The target was the large ribosomal subunit protein uL10 from Fusobacteriaceae, a component of the ribosomal stalk. The site was a mostly helical surface with hydrophobic side chains set among polar and charged ones, and the binder was a nanobody.

Target sequence: MATQLKKELVAELVEKISKAQSIVLVDYQGLKVNQETELRKQMRENGAEYLVAKNRLFKIALAEAGIADKFDDLLEGTTAFAFGYADPVTPAKVVYDVEAAQAKANAKAKKTIFTIKGGVLTGKRVEASEVVALAKLPSREQLLSMVLNGMLGPVRKLAYATVAIAEKKEAAAE

Starting nanobody: DVQLQASGGGSVQAGGSLRLSCVASQNIENAFSMGWYRQVPGSQRERVALIVLDMTDYAGSVEGRFTISRDNAKNSIYLQMNNLKPEDSAVYYCRADSSRSYWGQGTQVTVSS

Predicted structure:
């Protein structure tokens, strides 16, 4: 039986999931307090959001938001969520760069403290490798130029999805 | 739009030092990542230094010799390059990432043996 507080938390998560153009799921072991504060600030300043939520509540919220894919394997252990509201690529870029910087900082300690688990893009589950590919995409303008010049086949698939989201966002803003 | 202006390149003997600067035309406080890349003609651009939030990362080939920093009050990114080697010769580009990505025009570094 869900409490009223749990129902309110799930409803808030459903709203965030419905608004987001992308969500990145992170295996979070712990950033330093000041690093986490700065991460939350930079996400907000770039039209994104970073939060920690209980896996069970997030799973319920994904289902209620109409996302059919299963996430049981990703929603284990400590999980943080990066939502891209203004832009689908920003949360992937931030998380990818933090993972790189954090992995080296902890190499001597032989632990993983911040790794990409996977994500949600256009209402569908994507794997960690697809999130990394998203993070490495050039700017929207460079992406369109590369597509016009026929330069990248596999990345082109992700590029078309990213452009379609941006065009849908621009049309909605009218 | 933010424009980045890179400078500080030049010629130096092996073992020497250079300090690269990259000045933004506008406030860069909302840039979550900043980096320095280098490119030798005929090769892809490689990232040699990254600052993300307050964390740093370096390519293995420059670890311990290069130091990236940012000064938000001056809208600037720096790369201190010490103990330079001939293989460090390249065009160096700065980059800043917010919701949009910005590149500097590059500055040439040439290290003679």
């Amino acid at each position: 039986m869900a409490t009223q507080l749990k129902k309110e938390l799930v409803a808030e998560l459903v709203e965030k999931i419905s608004k987001a153009q992308s969500i990145v799921l992170v295996d979070y072991q712990g950033l330093k307090v000041n690093q986490e504060t700065e991460l939350r600030k930079q996400m907000r300043e770039n039209g994104a959001e970073y939060l920690v939520a209980k896996n069970r509540l997030f799973k319920i919220a994904l289902a209620e938001a109409g996302i059919a894919d299963k996430f049981d394997d990703l929603l284990e252990g400590t999980t943080a969520f990066a939502f891209g509201y203004a832009d689908p690529v920003t949360p992937a870029k931030v998380v990818y760069d933090v993972e790189a910087a954090q992995a080296k900082a902890n190499a001597k300690a032989k632990k993983t403290i911040f790794t990409i688990k996977g994500g949600v893009l256009t209402g569908k589950r994507v794997e960690a490798s697809e999130v990394v590919a998203l993070a490495k995409l050039p700017s929207r303008e460079q992406l369109l130029s590369m597509v016009l010049n026929g330069m990248l086949g596999p990345v082109r698939k992700l590029a078309y999805a990213t452009v379609a989201i941006a065009e849908k966002k621009e049309a909605a803003a009218e | 739009d933010v424009q980045l202006q890179a400078s500080g390149g030049g010629s130096v003997q092996a073992g020497g030092s250079l300090r690269l600067s990259c000045v933004a035309s506008q406030n860069i406080e909302n840039a979550f990542s900043m980096g320095w890349y280098r490119q030798v003609p005929g090769s892809q651009r490689e990232r040699v230094a990254l600052i993300v939030l307050d964390m740093t990362d370096y390519a293995g080939s420059v670890e311990g010799r290069f130091t990236i920093s940012r000064d938000n009050a001056k809208n600037s990114i720096y790369l201190q390059m010490n103990n330079l080697k001939p293989e460090d010769s390249a065009v160096y580009y700065c980059r800043a990432d917010s919701s949009r990505s910005y590149w500097g025009q590059g500055t040439q570094v040439t290290v003679s043996s």

Every structure and binding outcome described here was predicted by computation rather than measured. Residues are numbered sequentially along each chain, not by an antibody scheme, and all mutations were in the binder.

Phe32Tyr with Asp57Glu made predicted binding suffer greatly. In the starting nanobody, Phe32 in CDR1 lay against the target's Gln42, Asn46, Thr90, Lys93 and Val94, while Asp57 in CDR2 formed a salt bridge with target Lys104. Both mutations were conservative, yet the variant could not be placed reliably, so the cause stayed unclear. The start remained the working design.

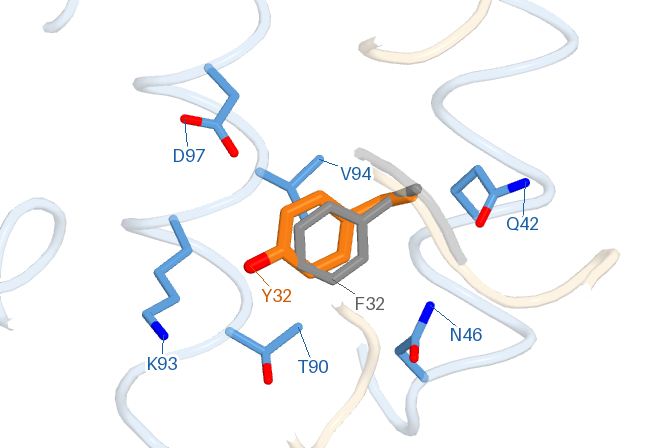
Phe32Tyr beside target Gln42, Lys93 and Val94, with the old side chain gray, the new one orange and target residues blue. Here and below, any dashes link polar atoms that lie close in one sampled model; the text follows the consensus of the predictions, so the two can differ.

Carrying Val52Lys, Ser98Ile and Ser101Ala, the nanobody was predicted to be a far weaker binder. Val52 had rested on target Asp97 and Val98, Ser101 had hydrogen-bonded to target Lys93, and Ser98 had made only glancing contact. No dependable complex emerged. A long, charged lysine may have fitted poorly in the valine's place, although it was not tested alone.

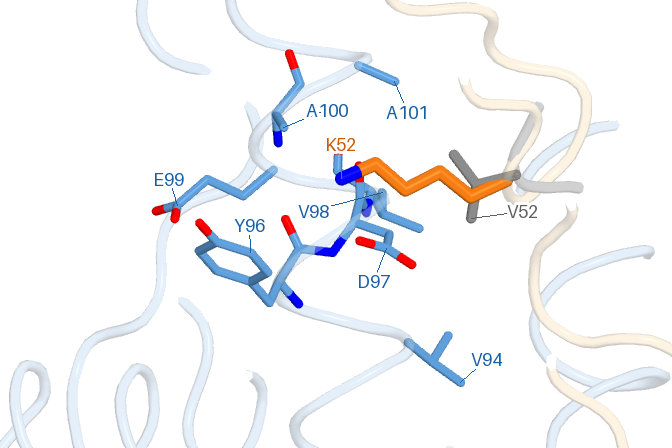
Val52Lys, overlaid on the earlier pose, near target Asp97, Val98 and Ala101.

Against a design with Ser33Asn, Asp54Asn and Arg100Asn, the working design was expected to be much the better binder. Ser33 and Asp54 had hydrogen-bonded to target Asp97 and Asn34 respectively, while Arg100 only grazed the target. The new amides may have upset those bonds, but the variant's position was too uncertain to tell.

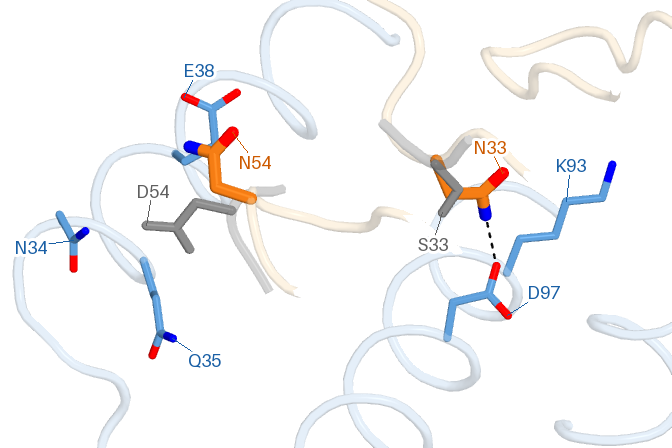
Ser33Asn and Asp54Asn with target Asn34, Gln35 and Asp97.

Leu53Met with Tyr58Asp severely hindered modelled binding. Leu53 had nestled against target Glu38, Leu39 and Gln42, and Tyr58 had made a backbone hydrogen bond with target Lys104. The variant sat differently, with Met53 on target Val89 and Leu143 and Asp58 lacking a stable partner, suggesting that the pair no longer supported the original arrangement.

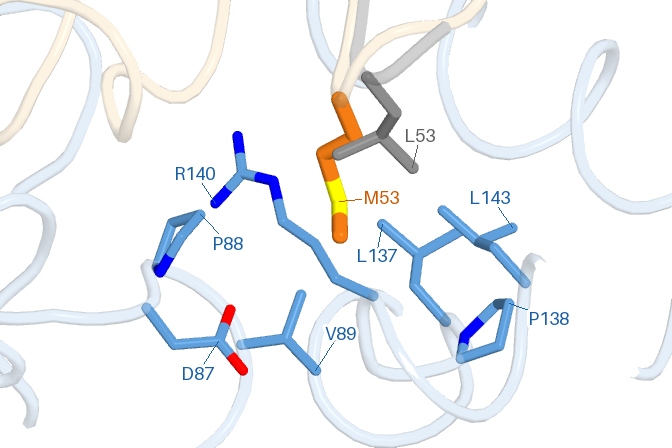
Leu53Met near target Val89 and Leu143, with the old binder overlaid on the new pose.

With Leu53Trp and Asp54Leu, computed binding fell sharply, and no convincing placement was found. Tryptophan may have been too bulky for the leucine's spot on the target helix, and a leucine side chain at 54 could not replace the hydrogen bond to target Asn34.

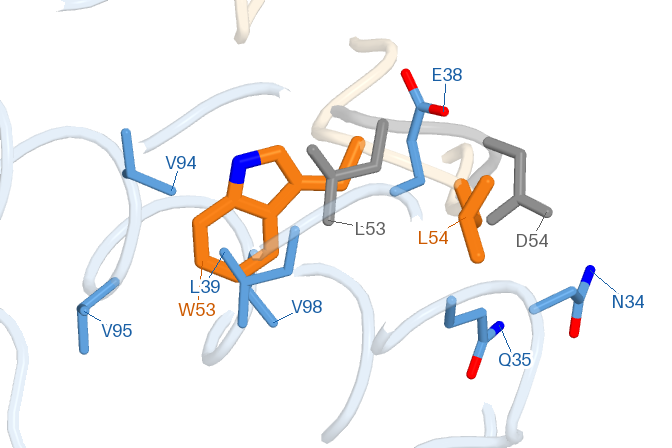
Leu53Trp and Asp54Leu, overlaid on the earlier pose, near target Asn34, Gln35, Glu38 and Leu39.

Carrying Glu29Asn, Ala31Val and Leu50Arg, the nanobody was predicted to bind more strongly, and it became the working design. Position 29 kept its backbone hydrogen bond to target Gln42, which position 31 still only brushed. Leu50 had leaned on target Asp97, whereas Arg50 touched it lightly, and the binder's Arg47 lost its salt bridge to that residue. Binder Val52 gained contact with target Ala101. A positive charge near the target's aspartate may have helped, but the contacts did not clearly explain the gain.

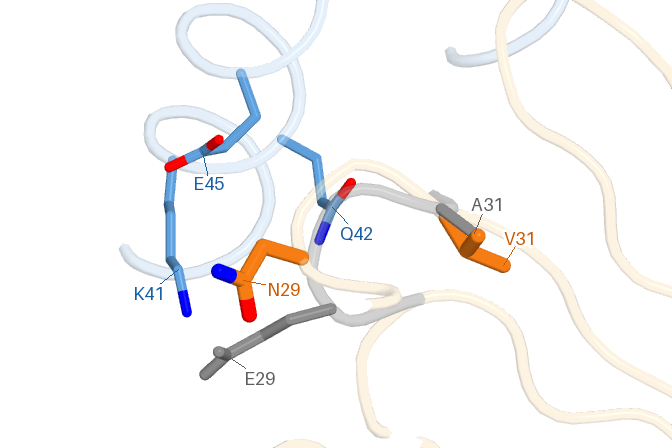
Glu29Asn and Ala31Val beside target Lys41, Gln42 and Glu45.

Asn30Asp with Phe32Ser left the working design as by far the better predicted binder. Asn30 had contacted target Glu45 and Asn46, and the Phe32 ring had covered target Gln42, Lys93 and Val94. The variant had no trustworthy pose, plausibly because a small serine could not fill the space left by the ring.

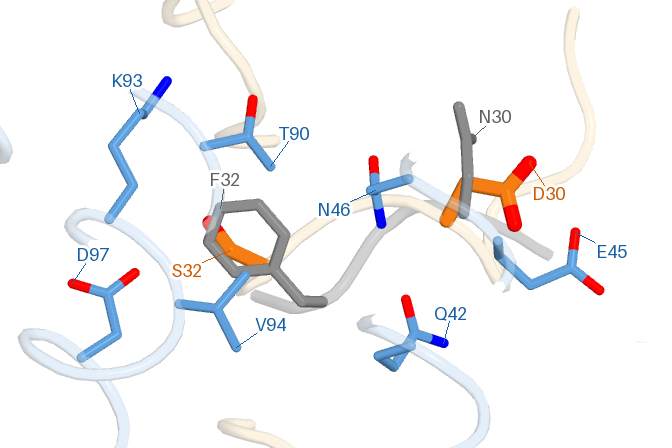
Asn30Asp and Phe32Ser, overlaid on the earlier pose, near target Gln42, Glu45, Asn46 and Val94.

Asn30Arg, Arg50Tyr and Ser101Asn together hindered predicted binding. Arg30 kept the earlier contacts and added a hydrogen bond to the backbone of target Glu45. Tyr50 bonded to the backbone of target Ala101 and lay against it, while binder Val52 lost that contact. Position 101 still skimmed target Lys93. The added hydrogen bonds evidently did not pay, perhaps because the charge at 50 was gone.

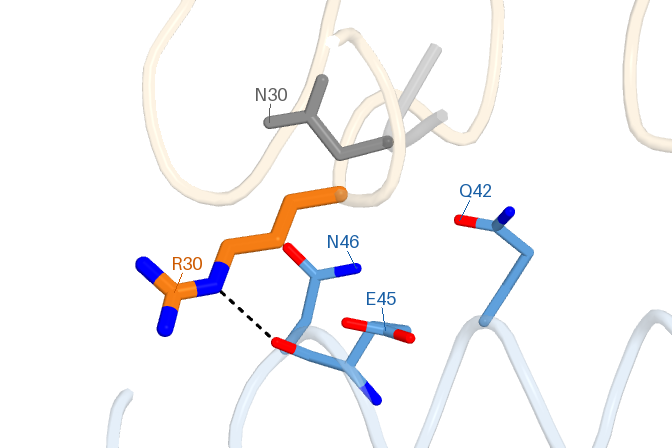
Asn30Arg with target Gln42, Glu45 and Asn46.

With Asn30Asp and Phe32Trp, modelled binding improved, and both mutations were carried forward. Asp30 met target Glu45 and Asn46 just as asparagine had. Trp32 retained the phenylalanine's partners, extended to target Asn46, Thr90 and Asp97, and made hydrogen bonds with that aspartate and, through backbone, with target Gln42. A ring that could both pack and donate a hydrogen bond seemed to suit this patch, though its effect was not isolated.

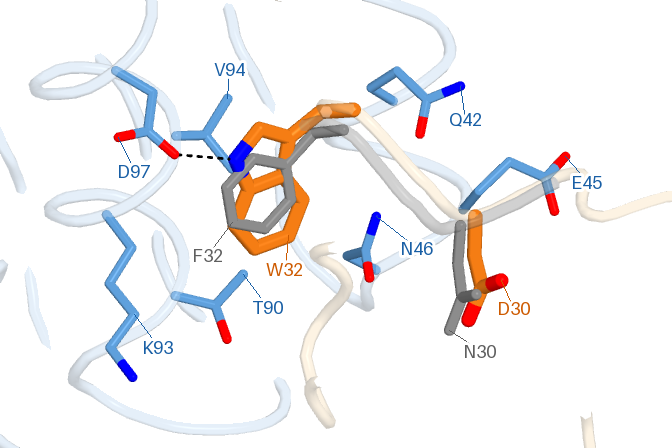
Phe32Trp and Asn30Asp among target Gln42, Glu45, Asn46, Val94 and Asp97.

Carrying Val31Ile and Met55Lys, the nanobody was expected to bind far more weakly. Val31 had made a backbone hydrogen bond with target Gln42, and Met55 had lain against target Ala101 and Gln102. The complex could not be modelled with confidence. Placing a charge where methionine had packed was one possible cause.

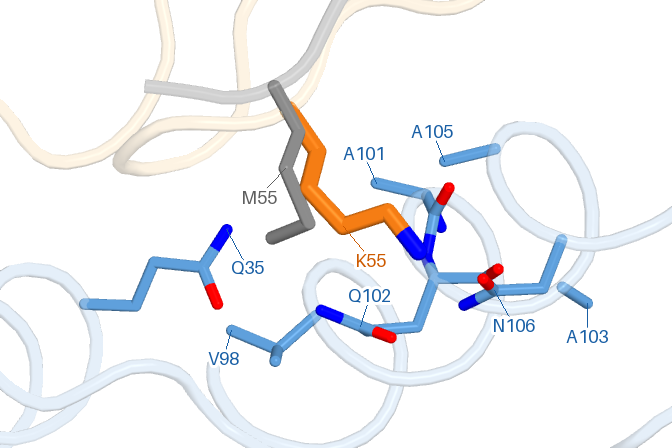
Met55Lys, overlaid on the earlier pose, near target Val98, Ala101 and Gln102.

Val31Leu with Asp54Glu left the working design far ahead in predicted binding. Leu31 lost the backbone bond to target Gln42. Asp54 had hydrogen-bonded to both target Asn34 and Gln35, whereas the longer Glu54 kept only Asn34 and approached target Glu38, where the like charges probably repelled.

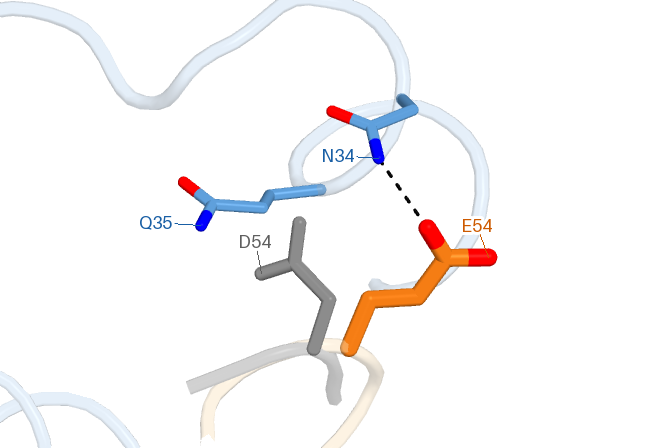
Asp54Glu beside target Asn34 and Gln35.

Leu53Gly with Asp54Gly greatly hindered computed binding. Leu53 had contacted target Gln35, Glu38, Leu39 and Val98, and the glycines gave up nearly all of this along with the hydrogen bonds of Asp54. A salt bridge that binder Arg50 made with target Asp97 in the working design also vanished. Lost packing and a more flexible loop may both have contributed.

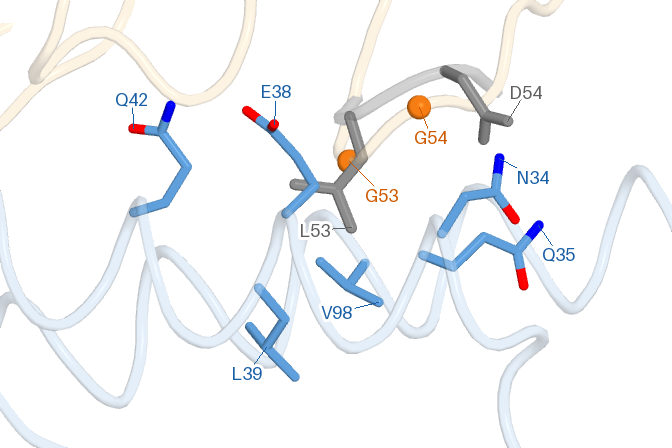
Leu53Gly and Asp54Gly with target Asn34, Gln35, Glu38 and Leu39.

With Trp32Tyr and Leu53Ile, predicted binding improved, giving a new working design. Tyr32 covered less of the target but still lay on its Gln42, Val94 and Asp97 and kept the hydrogen bond to that aspartate. Ile53 packed only against target Glu38. In CDR3, the binder's own Asp97 gained a salt bridge with target Lys93, Ser98 a backbone bond to the same lysine, and Ser99 contact with target Thr90. The smaller ring may have let CDR3 settle closer. Tyr32 had fared badly alongside Asp57Glu, so its accompanying residues apparently mattered.

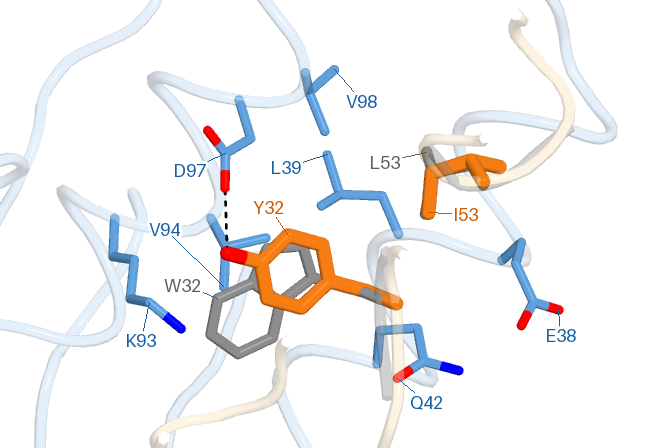
Trp32Tyr and Leu53Ile among target Glu38, Gln42, Lys93, Val94 and Asp97.

Carrying Val31Leu and Arg50Asn, the nanobody was modelled as a weaker binder. Position 31 stayed marginal, but Asn50 made no lasting contact where arginine had paired with target Asp97. Target Lys104 also lost its bond to binder Tyr58 and lay near the like-charged binder Arg47. The missing salt bridge was a likely contributor.

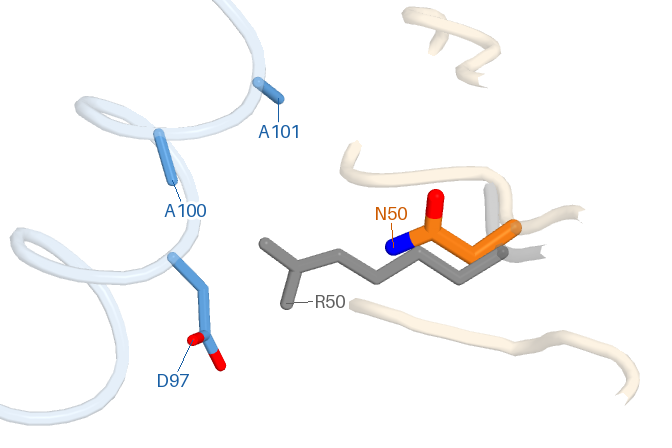
Arg50Asn near target Asp97, Ala100 and Ala101.

Against Asp30Pro with Ser101Asn, the working design was predicted to bind much better. Pro30 preserved the contacts with target Glu45 and Asn46, but Asn101 lost the serine's hydrogen bond to target Lys93. Binder Asp97 and Ser98 also lost their bonds to that lysine, as did Tyr32 to target Asp97. Either a stiffened CDR1 or the larger residue at 101 could have disturbed this network.

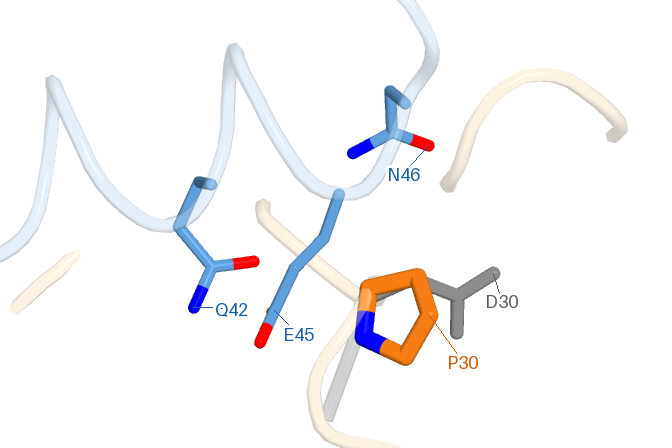
Asp30Pro beside target Gln42, Glu45 and Asn46.

Asp57Met with Ser98Asp strongly hindered expected binding, and the variant found no reliable placement. Methionine could not keep the salt bridge from Asp57 to target Lys104, and a second acid in CDR3 may have unsettled the backbone bond that Ser98 had made with target Lys93.

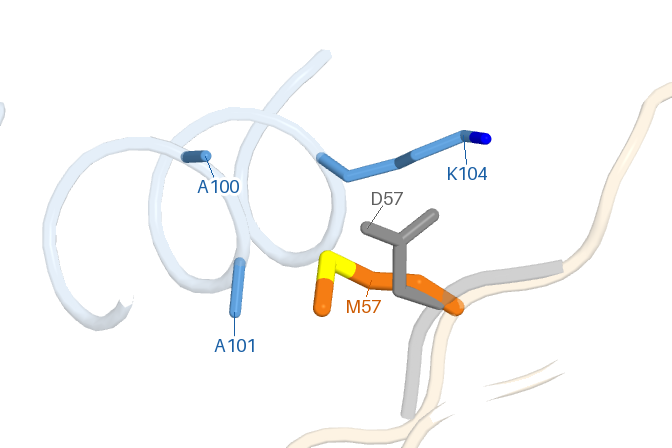
Asp57Met, overlaid on the earlier pose, near target Ala100, Ala101 and Lys104.

The best design overall was the one that introduced Trp32Tyr and Leu53Ile. It differed from the start by Glu29Asn, Asn30Asp, Ala31Val, Phe32Tyr, Leu50Arg and Leu53Ile, and it was predicted to bind far better, with a confidently modelled interface.

Final nanobody: DVQLQASGGGSVQAGGSLRLSCVASQNINDVYSMGWYRQVPGSQRERVARIVIDMTDYAGSVEGRFTISRDNAKNSIYLQMNNLKPEDSAVYYCRADSSRSYWGQGTQVTVSS

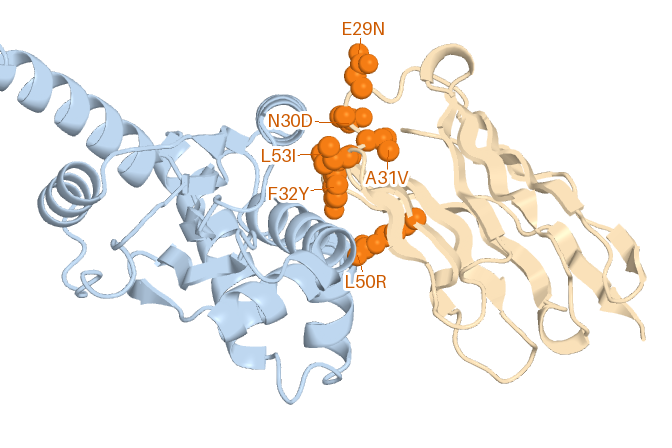
The whole final complex, with the target pale blue, the binder pale orange and side chains that differ from the start as orange spheres.

Because mutations always came in groups, the preferences at single positions remained inferences. The predictions favored an aromatic hydrogen-bond donor at binder position 32, lying on target Gln42 and Val94 and reaching target Asp97, with arginine at 50 pairing with the same aspartate. In CDR2 they favored moderately sized hydrophobic residues at 52, 53 and 55, aspartate at 54 for target Asn34 and Gln35, and aspartate at 57 for target Lys104. In CDR3, the binder's Asp97 and small serines at 98 and 101 suited target Lys93. The changes to avoid, by the same predictions, were serine at 32, proline at 30, removing the arginine at 50, lysine at 52 or 55, tryptophan at 53, glycines at 53 and 54, and longer acids at 54 or 57.